# Recognizing the strand edge of a HicB antitoxin

A histidine sits on an exposed strand of the target, a type II toxin-antitoxin system HicB family antitoxin from the DPANN group, with a helix running alongside. The starting design, an 87-residue minibinder, paired its first strand with that edge.

Target sequence: MKQVFNIIVERGEDGYLISEVVELPGCHSQASSYDELLARTKEAIELYLEVKPDMKVSRFLSLQQVDVEV

Starting binder: GLENKRALKFASLELFEDFEKNGDEFVVAYVFEKDGKKVKFALFGKKENGKPRYYLYRDDKVREITAEEARKIVEEVDEFFRKRRKR

Predicted starting complex, target first:
Amino acid sequence: MKQVFNIIVERGEDGYLISEVVELPGCHSQASSYDELLARTKEAIELYLEVKPDMKVSRFLSLQQVDVEV
Amino acid sequence: GLENKRALKFASLELFEDFEKNGDEFVVAYVFEKDGKKVKFALFGKKENGKPRYYLYRDDKVREITAEEARKIVEEVDEFFRKRRKR
């Protein structure tokens, strides 16, 4: 059975991509392409879970955007 | 302000400090590229008999390290990722 994780990706001003795994605090990766970033993020998740195999992840429901008149 | 918007990221140092104060466990895991080489490791801590102990998992090996070494590692990683966001 595969576990699904959610990631947030940012592109820095130097052109590199960085990721943060929503469910795993402290799980970060960097790469120069999306394909590499996804592969490295998967490696980081696997490494995280090797160290903490009993990690209970919160159920991800949604990412929402709210606008506010200011 | 962009440095004050931390919704997508946090400092590994904050995770480290929270562990030292109140936490039972601490984990960070990273895969990134530095100087053309892939770097992959995890750093973790546990409270054992009420005392924090720190470990580095790299190259399929676990090595106990000091709190000072662990702190230096998280500070260096935080600096690495901050440089990706700086002018």
């Amino acid at each position: 059975m595969k576990q699904v994780f959610n990631i947030i990706v940012e592109r820095g001003e130097d052109g590199y991509l960085i990721s943060e795994v929503v469910e795993l605090p402290g799980c970060h990766s960097q790469a120069s392409s999306y394909d590499e970033l996804l592969a490295r993020t998967k490696e980081a998740i696997e490494l995280y879970l090797e160290v903490k195999p009993d990690m209970k992840v919160s159920r991800f429901l949604s990412l929402q955007q709210v606008d506010v008149e200011v | 302000g962009l440095e004050n918007k931390r919704a997508l990221k946090f400092a590994s140092l904050e995770l480290f400090e929270d562990f030292e104060k109140n936490g039972d466990e601490f984990v960070v895991a990273y895969v990134f590229e530095k100087d053309g080489k892939k770097v992959k490791f995890a750093l973790f801590g546990k409270k054992e008999n009420g005392k924090p102990r720190y470990y580095l998992y790299r190259d399929d090996k676990v090595r106990e390290i000091t709190a000072e070494e662990a702190r230096k590692i998280v500070e260096e990683v935080d600096e690495f990722f901050r440089k990706r966001r700086k002018r």

All structures and outcomes here were computed, and every statement about binding rests on a prediction, not a measurement. In each round a script changed the parent, meaning the best design so far. Changes always refer to binder residues.

## 1. Arg6Ser

Arg6, in the binder's opening loop, had no steady contact with the target. Serine was expected to leave affinity about the same. It formed a hydrogen bond to target Glu10, apparently worth little by itself, and the starting design remained the parent.

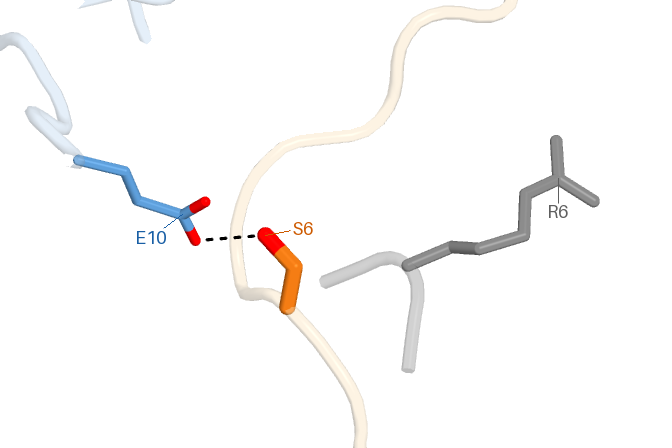
Arg6Ser near target Glu10, with the old binder laid onto the new pose and the old side chain gray, the new orange and target residues blue. Dashes in these pictures mark polar contacts in a single prediction; the description keeps to bonds found in a majority of the models.

## 2. Val28Gln + Arg84Ser + Arg87Lys

Val28, in the first strand, touched target Gly26. Arg84, in the second helix, formed a salt bridge with target Asp14 and lay against Tyr16 and Ile18, while terminal Arg87 touched target Glu13.

Predicted affinity hardly moved. Gln28 only grazed Gly26, Ser84 retained Ile18, and Lys87 met Asp14. The lost salt bridge therefore seemed dispensable.

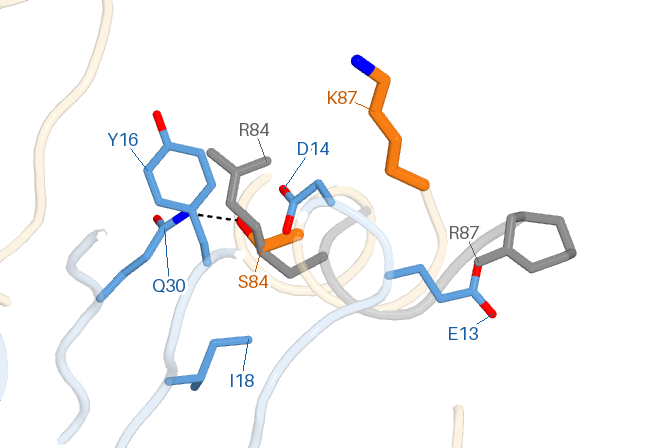
Arg84Ser and Arg87Lys with target Glu13, Asp14, Tyr16, Ile18 and Gln30.

## 3. Arg6Ser + Glu33Asp + Arg85Leu

Arg6 again began without a steady partner. Glu33, in the first strand, made a backbone hydrogen bond to target Gln30 and a salt bridge with Arg40, but lay near the target's like-charged Glu36. Arg85, in the second helix, paired with target Glu10.

The combination was expected to enhance affinity and became the parent. Ser6 bonded to Glu10, Leu85 rested against target Ile18, and the shorter Asp33 kept both bonds without approaching Glu36. Relief of repulsion may have helped, although no single change could be credited.

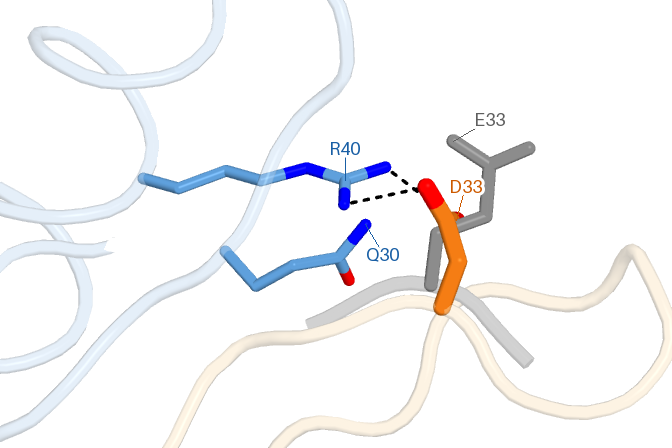
Glu33Asp with target Gln30 and Arg40.

## 4. Leu8Phe + Asp33His + Lys38Pro

Loop residue Leu8 lay across target Ile8, Glu10, Ile18 and Glu20. Asp33 paired with target Arg40, and Lys38, in the second strand, with target Glu43.

A large reduction in affinity was expected, and the parent stood. Phe8 reached more of the target, but neighboring binder residues lost backbone hydrogen bonds. His33 offered Arg40 only a neutral partner, and Pro38 made no steady contact. Lost salt bridges, a displaced loop or proline's disruption of a strand could each have contributed.

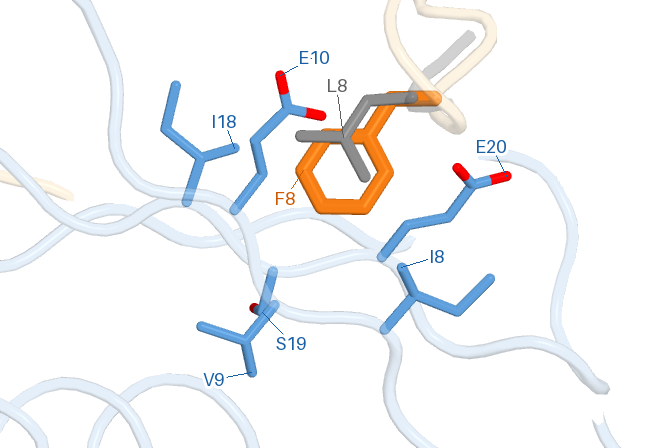
Leu8Phe with target Ile8, Val9, Glu10, Ile18, Ser19 and Glu20.

## 5. Leu15Phe + Val27Phe + Leu85Trp

Leu15, in the first helix, touched target Pro25. Val27, in the first strand, nestled against target Tyr48, Val51 and Lys52, and Leu85 met target Ile18.

These aromatic replacements were expected to reduce affinity. They kept the same partners, with Phe15 also reaching target Gly26. The contacts did not explain the loss, though the extra bulk may have fitted poorly.

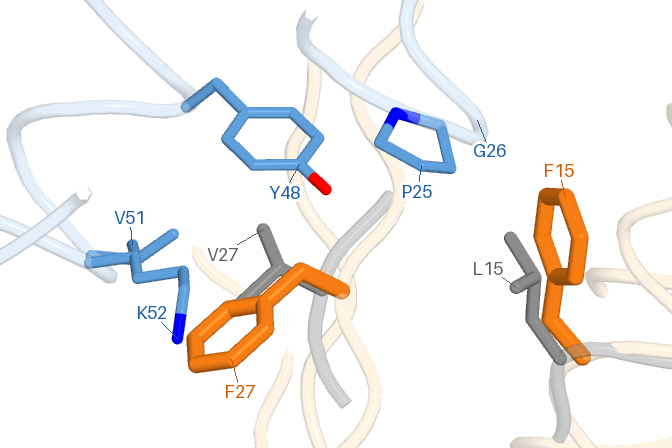
Val27Phe and Leu15Phe with target Pro25, Gly26, Tyr48, Val51 and Lys52.

## 6. Tyr30Arg + Phe32Leu + Phe41Ile

In the first strand, Tyr30 lay against target His28 and Phe32 against target Gln30. Phe41, in the second, just brushed target Leu47.

Expected affinity fell. The partners persisted and Arg30 added a hydrogen bond to His28, but binder Val28 lost target Gly26 and binder Lys40 lost its salt bridge with target Glu43. Removing the rings may have unsettled the binder's sheet.

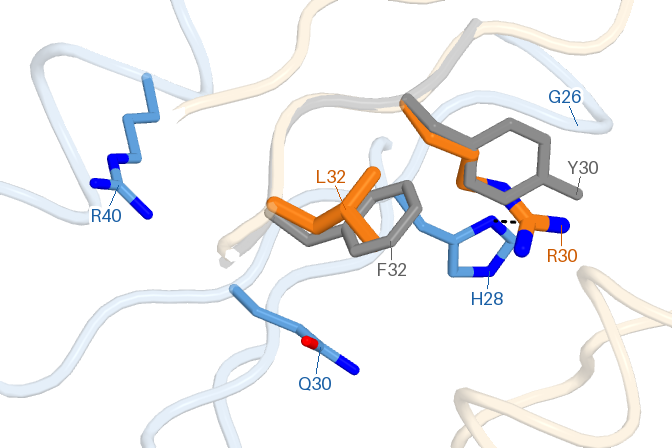
Tyr30Arg and Phe32Leu with target Gly26, His28, Gln30 and Arg40.

## 7. Leu8Met + Glu25Leu + Val27Asp

Leu8 covered the target patch around Ile8 and Ile18. Glu25, in the first strand, touched target Lys52 near Asp54, and Val27 sat against target Tyr48, Val51 and Lys52.

This set was expected to reduce affinity. Met8 spread onto target Val9 and Ser19, Leu25 stayed beside Lys52, and Asp27 kept valine's neighbors. Placing a carboxylate against largely nonpolar surface was a plausible cost, since it would have to shed water.

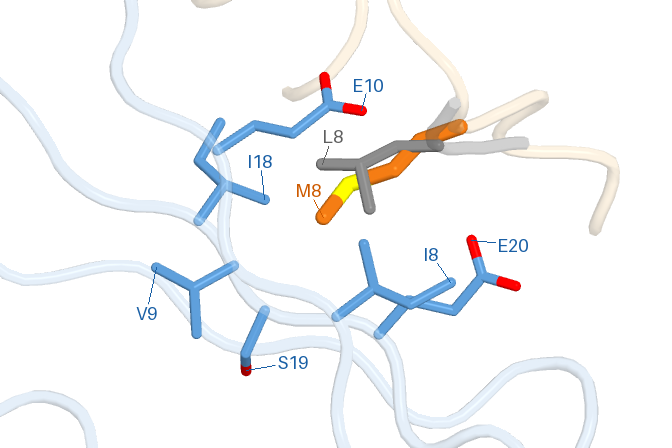
Leu8Met with target Ile8, Val9, Glu10, Ile18, Ser19 and Glu20.

## 8. Leu8Ile + Ala29His + Asp33Glu

Leu8 occupied its patch, and Asp33 paired with target Arg40. Ala29, midway along the first strand, made backbone hydrogen bonds with target Gly26 and His28 while its methyl group met Tyr48.

Affinity was expected to drop sharply. The variant could not be placed reliably on the target, so its contacts were unknown. Because the starting design had accommodated Glu33, suspicion fell on the other changes, particularly a histidine ring where only a methyl had been.

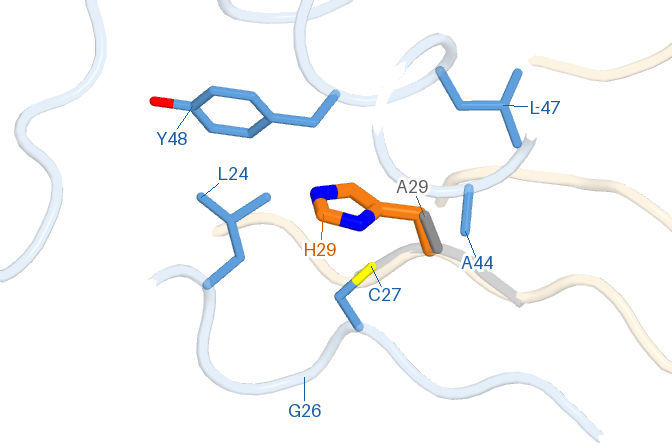
Ala29His with target Leu24, Gly26, Cys27, Ala44, Leu47 and Tyr48.

## 9. Arg84Leu

Arg84 made a backbone hydrogen bond with target Glu13 and a salt bridge with Asp14. No appreciable shift in affinity was expected from leucine, which settled against target Tyr16, Ile18 and Gln30 as binder Phe32 and Phe81 lost Gln30. Together with round 2, this suggested a permissive position. The round 3 design remained the parent.

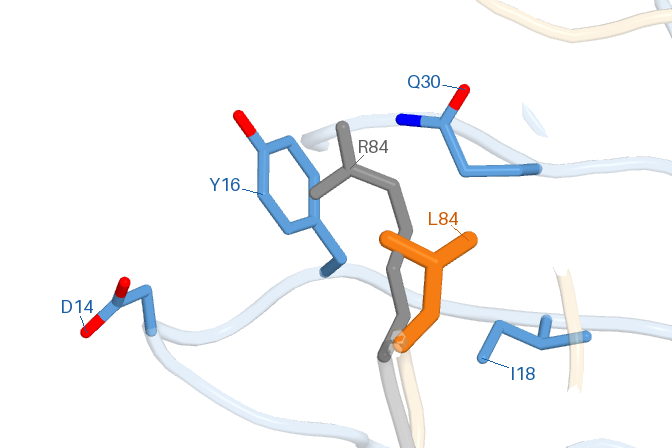
Arg84Leu with target Asp14, Tyr16, Ile18 and Gln30.

## 10. Lys9Arg + Phe32Arg + Phe81Leu

Loop residue Lys9 made backbone hydrogen bonds to target Glu20 and His28. Phe32 touched target Gln30, and Phe81, in the second helix, spanned target Ile18, His28, Ser29 and Gln30.

The expectation was reduced affinity. Arg9 gained a salt bridge with Glu20, and Arg32 still reached Gln30, but Leu81 covered only Ile18 and His28, which binder Phe10 no longer touched. Thinner aromatic coverage may have outweighed the new charge pair.

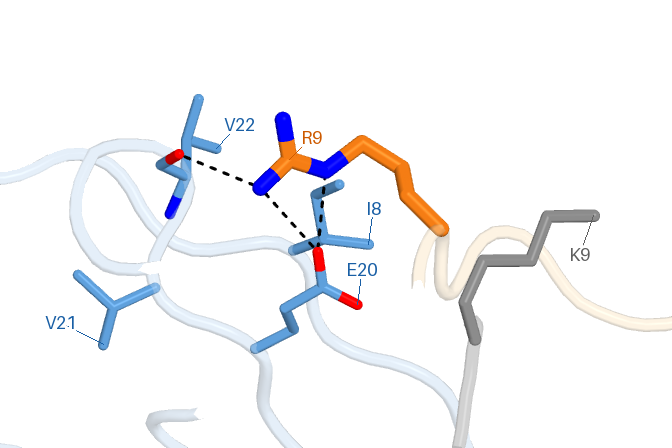
Lys9Arg with target Ile8, Glu20, Val21 and Val22.

## 11. Val31Gln

Val31, in the first strand, paired through its backbone with target His28 and Gln30, its side chain tucked against Arg40, Glu43 and Ala44 of the target helix.

This single change was expected to reduce affinity greatly. Gln31 preserved the backbone pairing and hydrogen-bonded to Glu43, but lost Ala44, while binder Lys38 lost its salt bridge with Glu43. The recess apparently suited a compact nonpolar group better than a longer amide.

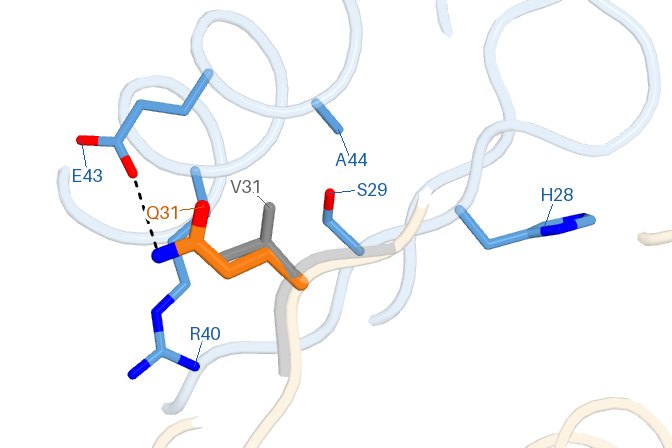
Val31Gln with target His28, Ser29, Arg40, Glu43 and Ala44.

## 12. Ala7Asn + Leu85Asn + Lys86Tyr

Loop residue Ala7 made a backbone hydrogen bond to target Glu10. In the second helix, Leu85 touched target Ile18 and Lys86 skimmed target Glu13.

Affinity was expected to hold steady. Asn7 added a hydrogen bond to Glu10, Asn85 made only glancing contacts, and Tyr86 had no lasting partner. Either the effects cancelled or Leu85's nonpolar contact mattered little.

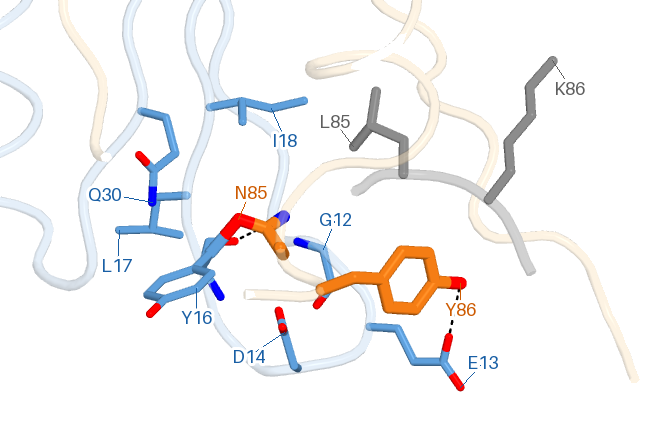
Leu85Asn and Lys86Tyr near target Glu13, Tyr16 and Ile18, with the old binder laid onto the new pose.

## 13. Phe32Thr

Phe32 rested against target Gln30. Threonine alone was expected to reduce affinity, although it hydrogen-bonded to that glutamine. Every replacement of this ring had accompanied a predicted loss, yet its Gln30 contact had lapsed harmlessly in rounds 9 and 12. The ring may therefore have mattered more for supporting the binder's own structure.

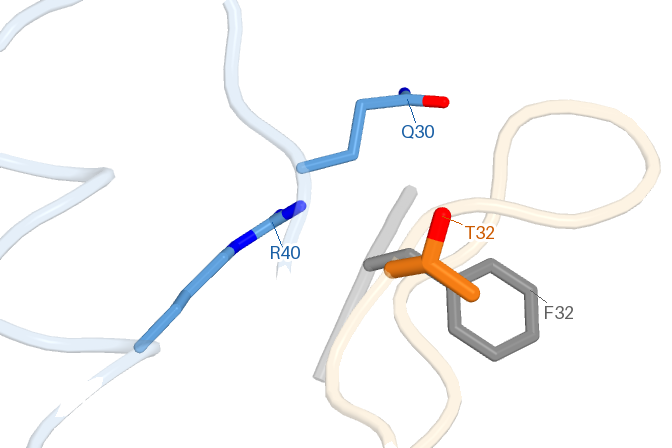
Phe32Thr with target Gln30 and Arg40.

## 14. Ala7Lys + Glu25Asp + Lys40Arg

Ala7 bonded through its backbone to target Glu10, and Glu25 touched target Lys52. Lys40, in the second strand, paired with target Glu43 and lay against Leu47.

The variant was expected to bind about as well as the parent. Lys7 kept the backbone bond, Asp25 drew back from Lys52, and Arg40 retained the salt bridge and Leu47, so the chemistry was largely conserved.

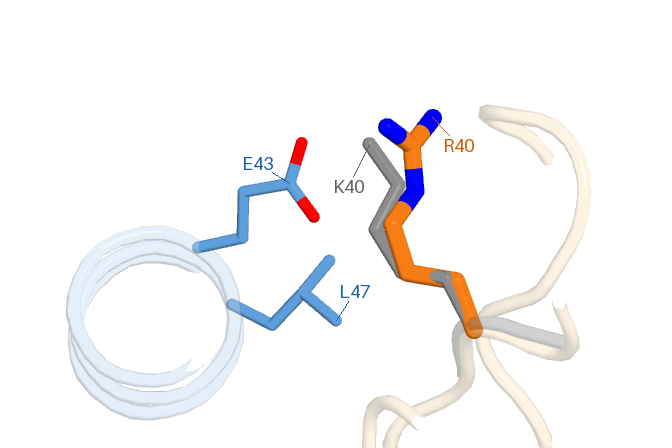
Lys40Arg with target Glu43 and Leu47.

## 15. Ala7Gln + Ala29Leu + Tyr30Phe

Ala7 bonded to target Glu10, Ala29 paired with the target strand while touching Tyr48, and Tyr30 lay on target His28.

Expected affinity fell steeply. Gln7 and Phe30 kept their partners. Leu29 additionally reached target Ala44 and Leu47, while binder Val31 lost target Glu43 and binder Tyr57 lost its hydrogen bond to target Glu50. As in round 8, a larger residue at 29 may have crowded the helix, though neither round isolated it.

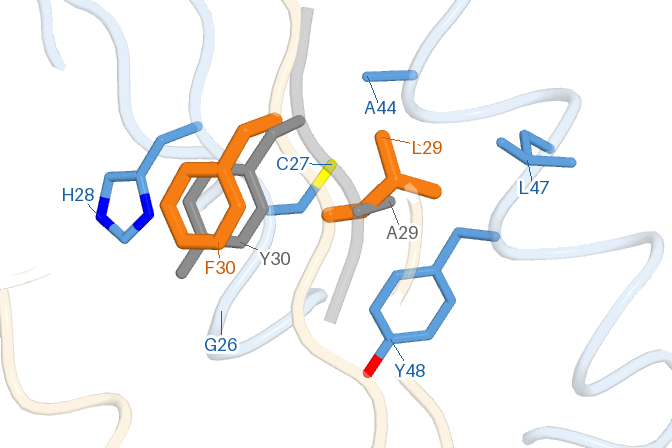
Ala29Leu and Tyr30Phe with target Gly26, Cys27, His28, Ala44, Leu47 and Tyr48.

## 16. Phe44Gln

Phe44, in the second strand, touched Val51 at the end of the target helix. Glutamine was expected to enhance affinity, and this design became the parent.

Gln44 still met Val51, binder Ala42 regained target Leu47, and binder Lys40 lost its contacts with target Glu43 and Leu47. These shifts did not clearly explain the gain; a slimmer side chain may have let the sheet settle better.

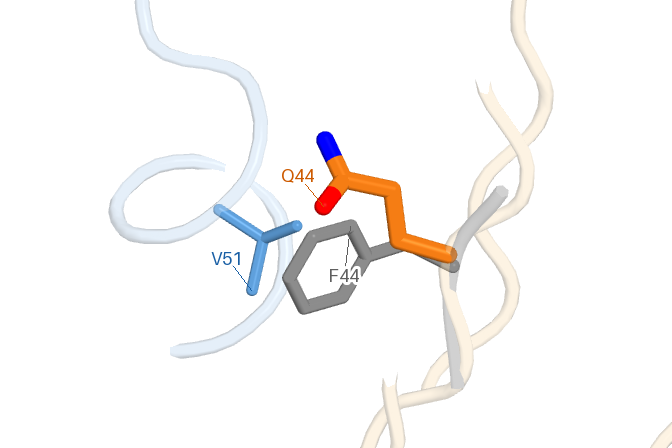
Phe44Gln with target Val51.

## 17. Ala7Leu + Leu15Arg + Lys83Glu

Ala7 bonded to target Glu10 and Leu15 touched target Pro25, while Lys83, in the second helix, had no steady partner.

Affinity was expected to stay level with the new parent's. Leu7 added target Ile8 and Leu63, Arg15 still met Pro25, and Glu83 stayed clear. These positions seemed tolerant, and the changes were not kept.

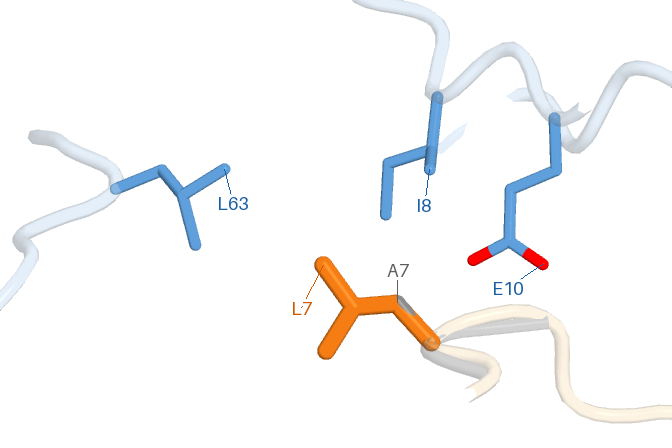
Ala7Leu with target Ile8, Glu10 and Leu63.

## 18. Ala7Leu

Ala7 again offered its backbone hydrogen bond to target Glu10. Leucine alone was expected to make no real difference. It added target Ile8 and kept that bond, as every replacement here had, suggesting that the side chain mattered little.

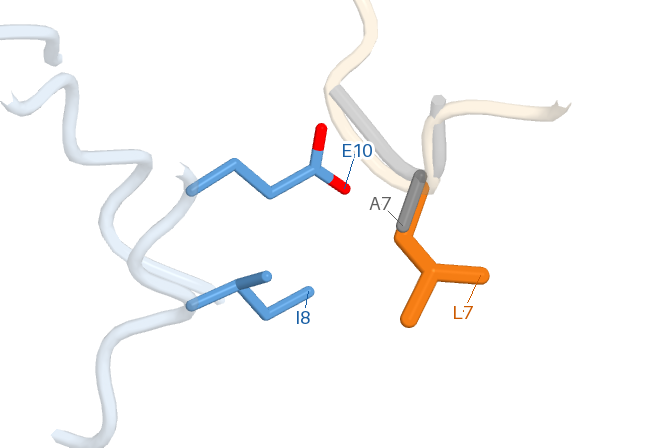
Ala7Leu with target Ile8 and Glu10.

## What the target wants from a binder

The best design came from round 16 and carried Arg6Ser + Glu33Asp + Phe44Gln + Arg85Leu. Its interface was confidently modelled, and it was expected to enhance affinity greatly over the starting design.

Final binder: GLENKSALKFASLELFEDFEKNGDEFVVAYVFDKDGKKVKFALQGKKENGKPRYYLYRDDKVREITAEEARKIVEEVDEFFRKRLKR

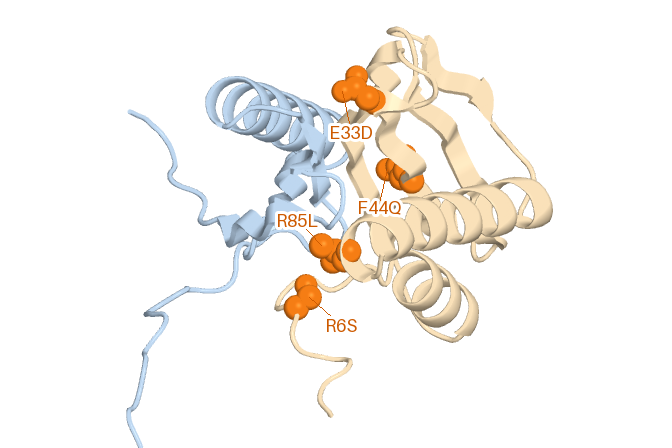
The final complex, with the target pale blue, the binder pale orange and side chains that differ from the start as orange spheres.

The predictions favored a binder strand pairing through positions 29 and 31 with target Gly26, His28 and Gln30, and presenting small nonpolar side chains to the target helix. The evidence was direct for Val31 and came from combined changes for Ala29 and Val27. They also favored phenylalanine at binder position 32 and glutamine over phenylalanine at 44. Less certainly, they supported Leu8, Tyr30 and Phe81 over the target's sheet, Asp33 facing target Arg40, and Lys38 facing target Glu43. Binder positions 7 and 84 tolerated varied chemistry.

The predictions argued against bulk at binder positions 27 and 29, polar groups at 27 and 31, and trading the ring at 32 for a hydrogen bond. Additional contacts alone were a poor guide to expected affinity.